Mutating a minibinder against an ascidian EF-hand protein

The target is an EF-hand domain-containing protein from Ascidiacea, or possibly one domain of it: MKLSPKEEKEFNECFEMFDEEDVGEIPVSDLNRIMSLLGWDPTQSEIEQVIRAAKLRPRGQMKRSEFMNLMEIWCSENKEKHSEEDLAKAFKVFDKDGSGYIEWEELKYVMQGTGEPLTDEEVSAMMKEADKDGDGRIDYQEFVAMMRGDCTAFL

The starting design is a 66-residue minibinder with three helices: SIRVTPEQERILYYMYKWRLRALVKMPLTDEEVEEEGERIVGRAARYSPELAEELRRAFRRLARQR

Computed backbone of the complex, before any changes:
């Protein structure tokens, strides 16, 4: 799975940050620190697994291209944790009348059921975040786009 | 103290993530966003510590994208 242009830019900048002497390689052992900076909190087992998947040595060095390949593997595994079955089930919780859309009142009703005290302004902000075409309601495609996101962080 | 099934926990994850995504887009200071986001994540711990930790990681990535 390919990295987005934004992901490529951010991960290249991260590599450059750790390659302080601009030698073109960084220690594979730096991955714990790198993942923390990118906003991940992987277990040691997850780190070891992605190192093996990228065919790197835990005590070795990695070139920029090898780091980018490792990050592509990592993001494909994490960006795709949300199965379509799970997303469809979640959407159905919000779309109580089966219209195929989530509207402001439905969102407020469902969120209040979680015990959260939400203001009308907060509900409106949630609608605005998801409503890409500005029609005042959220279809399944907009919901899915919102939930999947990407792997980047600002450094 | 509130017990939930794994399916319910996943649905709660989407509900809280949606709220956190909206929060980071609001016209608030970084400090205000951090304070409110930690409050939201902290309330999710009522269902499970694992849910709260998963949401905290998502929140930190979202906050960095501001």
């Amino acid at each position: 799975m390919k990295l987005s242009p934004k992901e490529e830019k951010e991960f290249n900048e991260c590599f450059e940050m750790f390659d302080e002497e601009d030698v073109g390689e960084i220690p594979v052992s730096d991955l714990n620190r790198i993942m923390s900076l990118l906003g991940w909190d992987p277990t040691q087992s997850e780190i070891e697994q992605v190192i093996r998947a990228a065919k790197l040595r835990p005590r070795g060095q990695m070139k920029r291209s090898e780091f980018m390949n490792l990050m592509e593997i990592w993001c494909s595994e994490n960006k795709e944790k949300h199965s379509e079955e799970d997303l469809a089930k979640a959407f159905k919780v919000f779309d109580k009348d089966g219209s195929g859309y989530i509207e402001w009142e439905e969102l407020k009703y469902v969120m209040q059921g979680t015990g959260e005290p939400l203001t009308d302004e907060e509900v409106s902000a949630m609608m605005k975040e998801a409503d890409k075409d500005g029609d005042g309601r959220i279809d399944y495609q907009e919901f899915v786009a919102m939930m999947r996101g990407d792997c980047t962080a600002f450094l | 103290s509130i017990r939930v099934t794994p399916e319910q926990e996943r649905i709660l994850y989407y509900m809280y993530k949606w709220r956190l995504r909206a929060l980071v887009k609001m016209p608030l200071t970084d400090e205000e966003v951090e304070e409110e986001g930690e409050r939201i994540v902290g309330r999710a711990a009522r269902y499970s510590p694992e849910l709260a930790e998963e949401l905290r990681r998502a929140f930190r990535r979202l906050a960095r994208q501001r």

Every structure and binding call here comes from prediction, and none from measurement.

The binder lies against the target mainly through helix 1. Its I11, Y14, M15, W18 and A22 meet largely nonpolar surface, while its R19, R21 and K25 pair with target glutamates. Helix 2 runs past target T114, E116 and E122, and the end of helix 3 reaches target W40 and the tail around F154. All mutations are in the binder, and the starting design is the first running best.

The first mutant is I11N, in helix 1, where the isoleucine rests on target A90 and V93. Predicted binding after I11N is weaker. The mutant has no reliable placement on the target, so its contacts are unknown. A polar amide is probably a poor partner for this small hydrophobic patch.

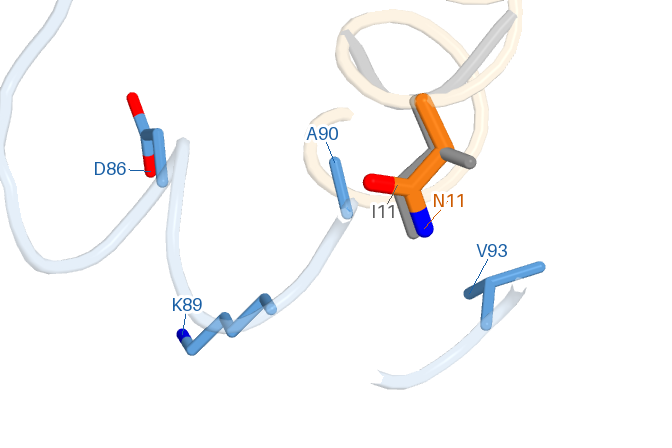
I11N laid onto the earlier pose, with the old side chain gray, the new one orange, and target D86, K89, A90 and V93 blue. Each close-up shows one of several predicted models, with close polar atoms joined by dashes; the text counts only contacts that most of the models share.

W18S and R21V come together in helix 1. The tryptophan fills a target pocket lined by F94, I102, L107, M126, A130, I138, F143, M146 and M147, and hydrogen-bonds to the M126 backbone. The arginine pairs with target E129 and bonds to the M146 backbone. Swapped into the running best, these changes are predicted to impair binding. No dependable pose emerges. An emptied pocket and a lost salt bridge are both plausible causes, and this mutant cannot separate them.

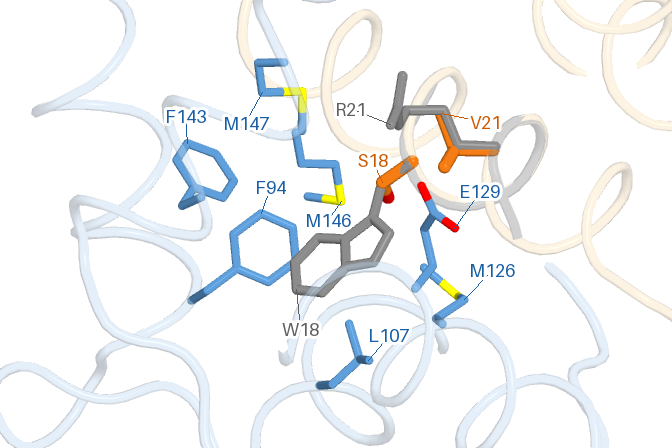
W18S and R21V laid onto the earlier pose, near target F94, M126, E129 and M146.

R21F changes only the arginine, which lies along target E129 and M146 as well as bonding to them. My read on R21F is a probable loss in predicted affinity. The new contacts are uncertain, but a phenyl ring can supply neither a charge nor a hydrogen bond donor, which suggests that bulk alone is insufficient here.

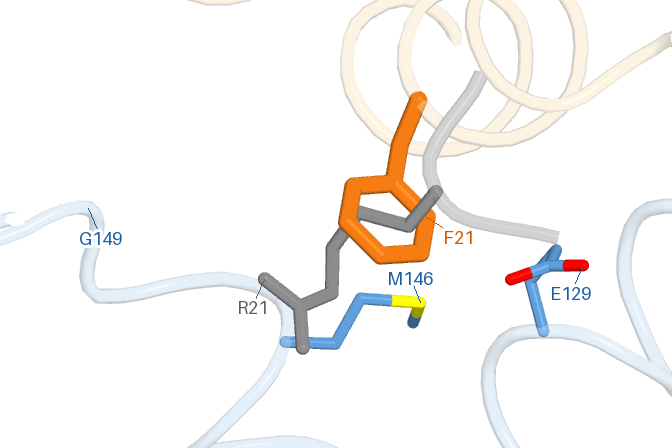
R21F with target E129, M146 and G149.

R19H replaces a helix 1 arginine that forms salt bridges with target E116 and E122 and leans on L118 and M126. I'd call R19H about neutral for predicted binding, and the running best stays. The histidine mutant cannot be placed with confidence, so contacts do not explain the tolerance. Tentatively, those salt bridges contribute little.

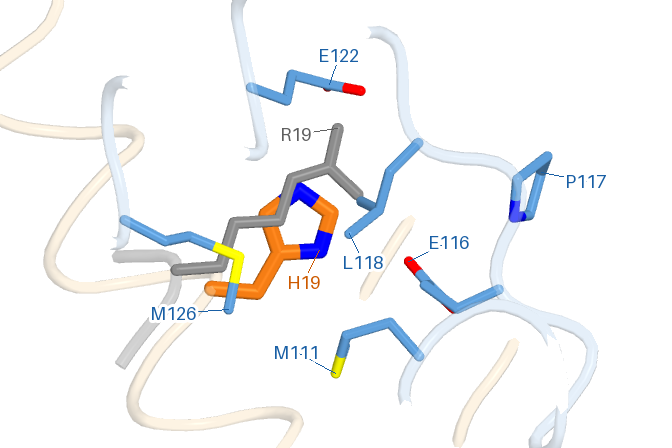
R19H with target E116, L118, E122 and M126.

Here E7R is examined, reversing the charge of a helix 1 residue that only grazes target K89. Modelled binding is diminished by it. The bound arrangement is unresolved. Repulsion between the arginine and the target lysine is possible, though the original contact is thin evidence for it.

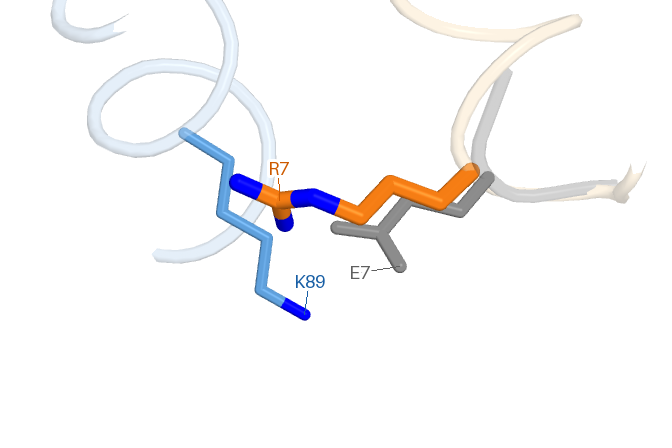
E7R laid onto the earlier pose, beside target K89.

W18M puts a flexible hydrophobic chain in place of the indole that sits among target L107, M126, I138 and their neighbours. The predicted affinity marks a decline from the running best. There is no trustworthy pose to inspect. Methionine probably fills too little of the pocket, and it cannot donate the indole's hydrogen bond.

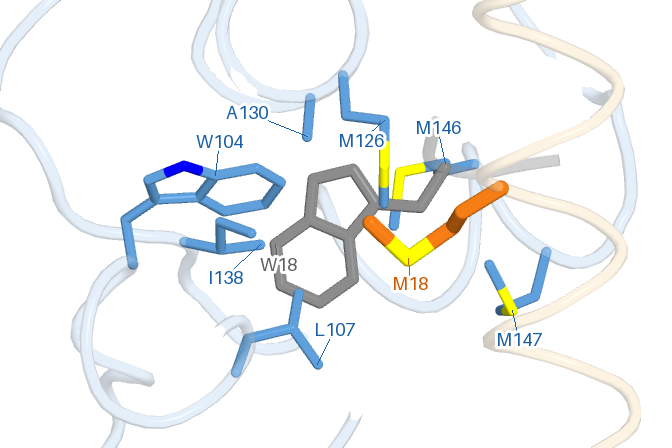
W18M with target L107, M126, I138 and M146.

Q65F, near the end of helix 3, replaces a glutamine that bonds to the backbone of target T152 and touches F154. Binding after Q65F is computed to be about the same, and the mutation is not kept. The phenylalanine just brushes target L38 and L155, while binder Y13 gains contact with target E80. The glutamine's interactions seem either dispensable or offset by these small gains.

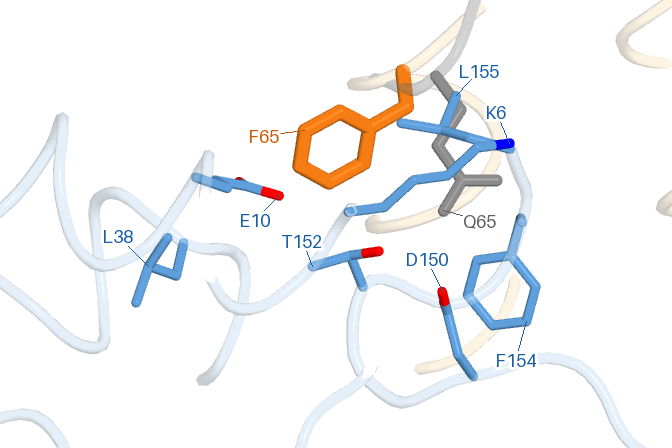
Q65F with target L38, T152, F154 and L155.

Y14N shortens a helix 1 tyrosine that hydrogen-bonds to target H82 and nestles against H82, L87, A90 and M147. Introduced into the running best, it impairs predicted binding. The mutant's position is uncertain. Asparagine can still form hydrogen bonds, but it likely lacks the reach and the broad ring needed to cover this surface.

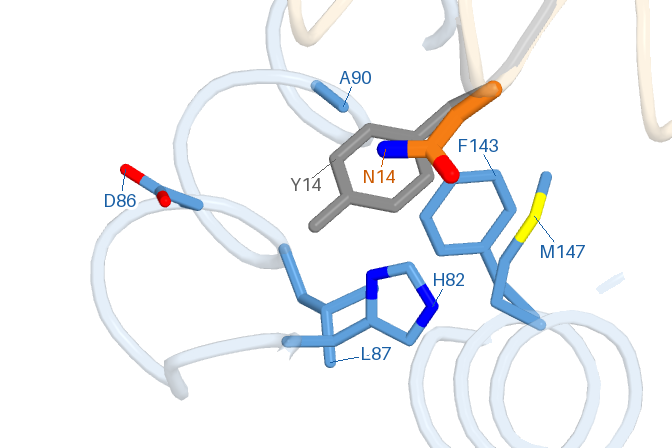
Y14N laid onto the earlier pose, near target H82, L87, A90 and M147.

R43I, in helix 2, removes an arginine that lies against target E116 and forms a salt bridge with it. I read R43I as a probable gain in predicted affinity, and it joins the running best. The isoleucine still touches target E116, and binder R39 takes over the salt bridge. Binder Y16 trades its hydrogen bond to target E116 for packing and a backbone bond at T114, while binder Y13 leaves target H82. The gain may come from this rearrangement, which adds packing while preserving a charge pair.

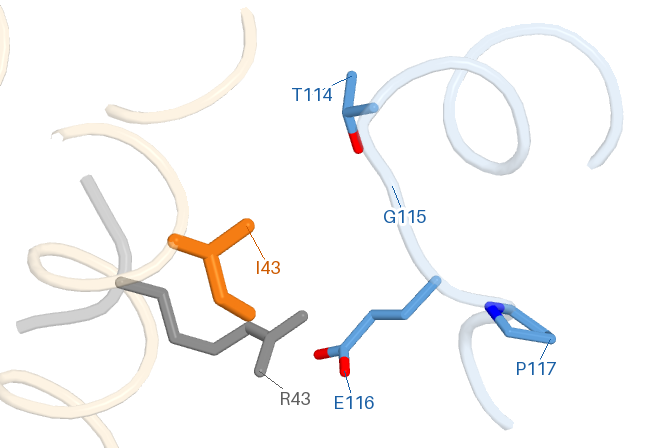
R43I with target T114, G115, E116 and P117.

I11N is now tried with R43I in place, again replacing the isoleucine that covers target A90 and V93. I'd call it a loser for predicted binding, by a wide margin. No convincing complex results. Seeing a loss in both backgrounds strengthens the inference that this patch needs a nonpolar partner.

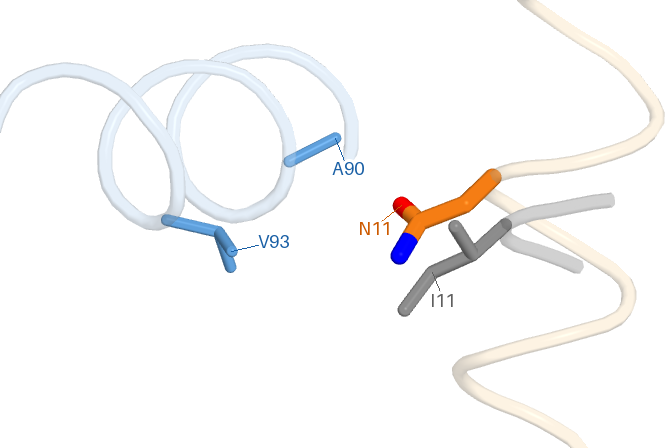
I11N with target A90 and V93.

Here A22S is examined, adding a hydroxyl to a helix 1 alanine that sits against target A125 and M126. Predicted binding is greatly diminished. The serine's contacts cannot be assigned reliably. Burying a hydroxyl without a partner would be costly, and serine also favors a helix less than alanine does, so either effect could contribute.

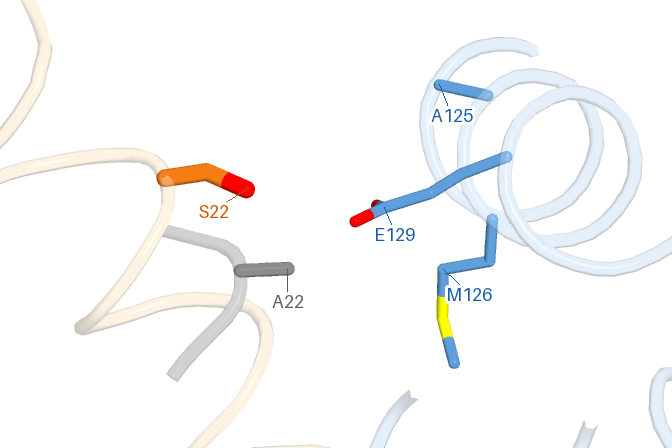
A22S with target A125, M126 and E129.

Y14Q and Y16L replace two helix 1 tyrosines. The first bonds to target H82 and also contacts D86, L87, A90 and M147, and the second rests on target T114 and bonds to its backbone. The affinity prediction is a steep decline from the running best. The pose is unsettled. Lost aromatic packing at position 14 would agree with Y14N, but the share owed to Y16L is unknown.

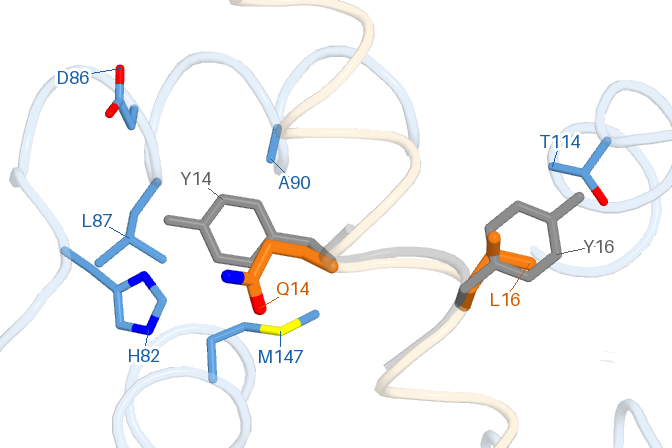
Y14Q and Y16L laid onto the earlier pose, near target H82, L87, T114 and M147.

R57L alters a helix 3 arginine that has no persistent contact with the target. Binding after R57L is expected to be weaker. The leucine makes no lasting contact either, so the interface contacts leave this result unexplained.

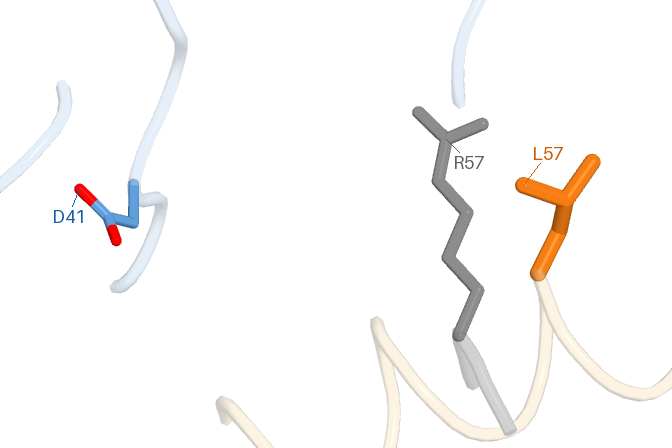
R57L with target D41.

W18L puts a branched aliphatic side chain where the tryptophan occupies the target pocket and bonds to the M126 backbone. Swapped into the running best, it severely impairs modelled binding. No pose is dependable. Together with W18M, this suggests that hydrophobicity is not enough, and that the indole's size, flat shape or hydrogen bond matters.

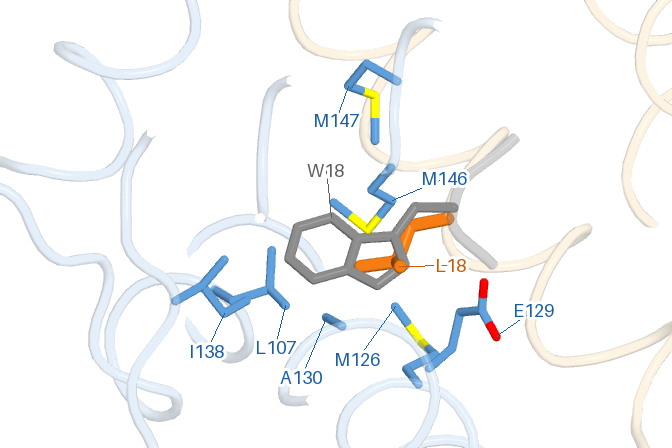
W18L with target L107, M126, A130 and I138.

R10E and L62S are made together. In helix 1, R10 touches target D86, while L62 in helix 3 has no consistent target partner. My read on the pair is a probable loss in computed affinity. The binder shifts, with its E10 bonding to target H82 but sitting near the like charge of D86, and its S62 bonding to the backbone of target L155. Binder I11 slides from target V93 to F94, and binder Y14 loses target A90. Repulsion and disturbed packing may outweigh the new hydrogen bonds, though neither mutation is tested alone.

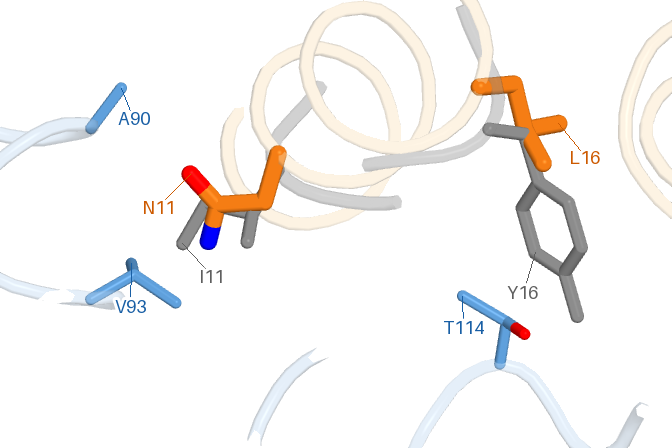
I11N and Y16L with target A90, V93 and T114.



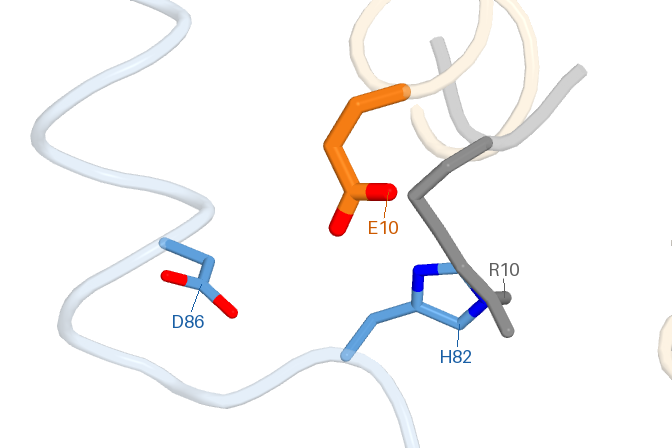
R10E with target H82 and D86.

I11N and Y16L, a pair tried just before R10E and L62S on the same running best, replace the isoleucine over target A90 and V93 and the tyrosine bonded to target T114. I'd call the pair a heavy loser for predicted binding. Its placement is uncertain. I11N already causes a large loss alone, so this says little about Y16L.

Here K17Y and E36K are examined together. K17, in helix 1, hydrogen-bonds to the backbone of target M147, and E36, in helix 2, lies near the like charge of target E122. Predicted binding is greatly enhanced, and both mutations are kept. The tyrosine lies against target M147, while the new lysine has no stable target contact. Binder Y13 regains target H82, binder K25 reaches target L155, and binder R64 bonds to the backbone of target W40. Binder R19 loses its salt bridge to target E122. Aromatic packing on methionine and relief of charge repulsion are both reasonable explanations, and the credit cannot be divided.

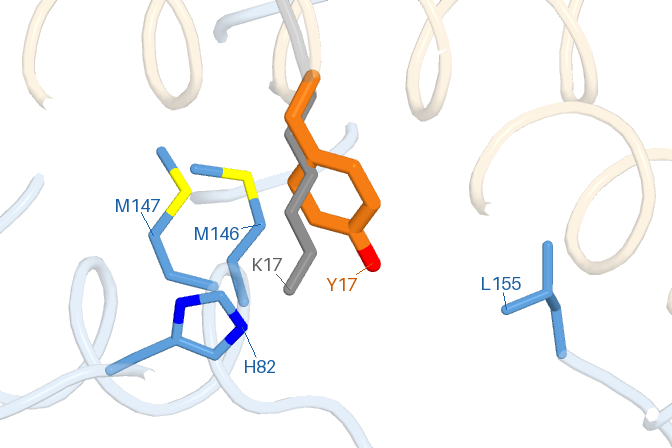
K17Y with target H82, M146, M147 and L155.

The overall best carries K17Y, E36K and R43I, has a confidently modelled interface, and is predicted to bind far better than the start: SIRVTPEQERILYYMYYWRLRALVKMPLTDEEVEEKGERIVGIAARYSPELAEELRRAFRRLARQR

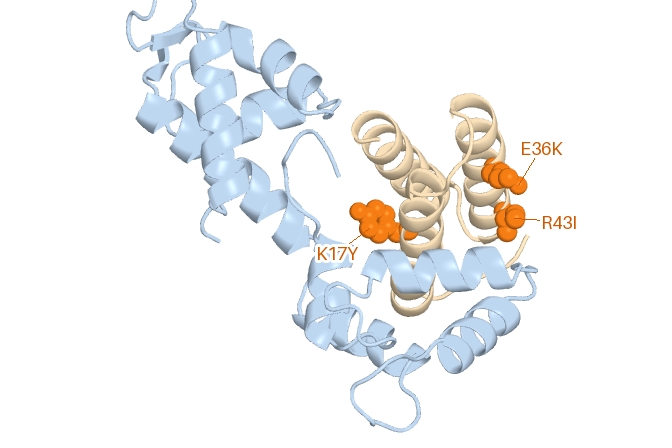
The final complex, with the target pale blue, the binder pale orange, and the side chains changed by K17Y, E36K and R43I as orange spheres.

The predictions favor a binder that presents a closely fitted hydrophobic face on helix 1. They want tryptophan at 18 for the target pocket around F94, M126 and M146, tyrosine at 14 between target H82 and M147, a nonpolar side chain at 11 over target A90 and V93, and alanine over serine at 22. Binder M15 belongs to the same face but is untested. At the rim, arginine at 21 suits target E129 and the M146 backbone.

Around that core, the predictions favor isoleucine at 43, and tyrosine at 17 combined with lysine at 36. They also favor keeping binder E7 and R57, which in the final complex pair with target K89 and E46 respectively. Binder positions 19 and 65 each tolerate the one substitution tried. The things to avoid are shrinking the aromatic anchors, putting polar groups on the nonpolar face and, more tentatively, placing like charges near target D86, K89 or E122.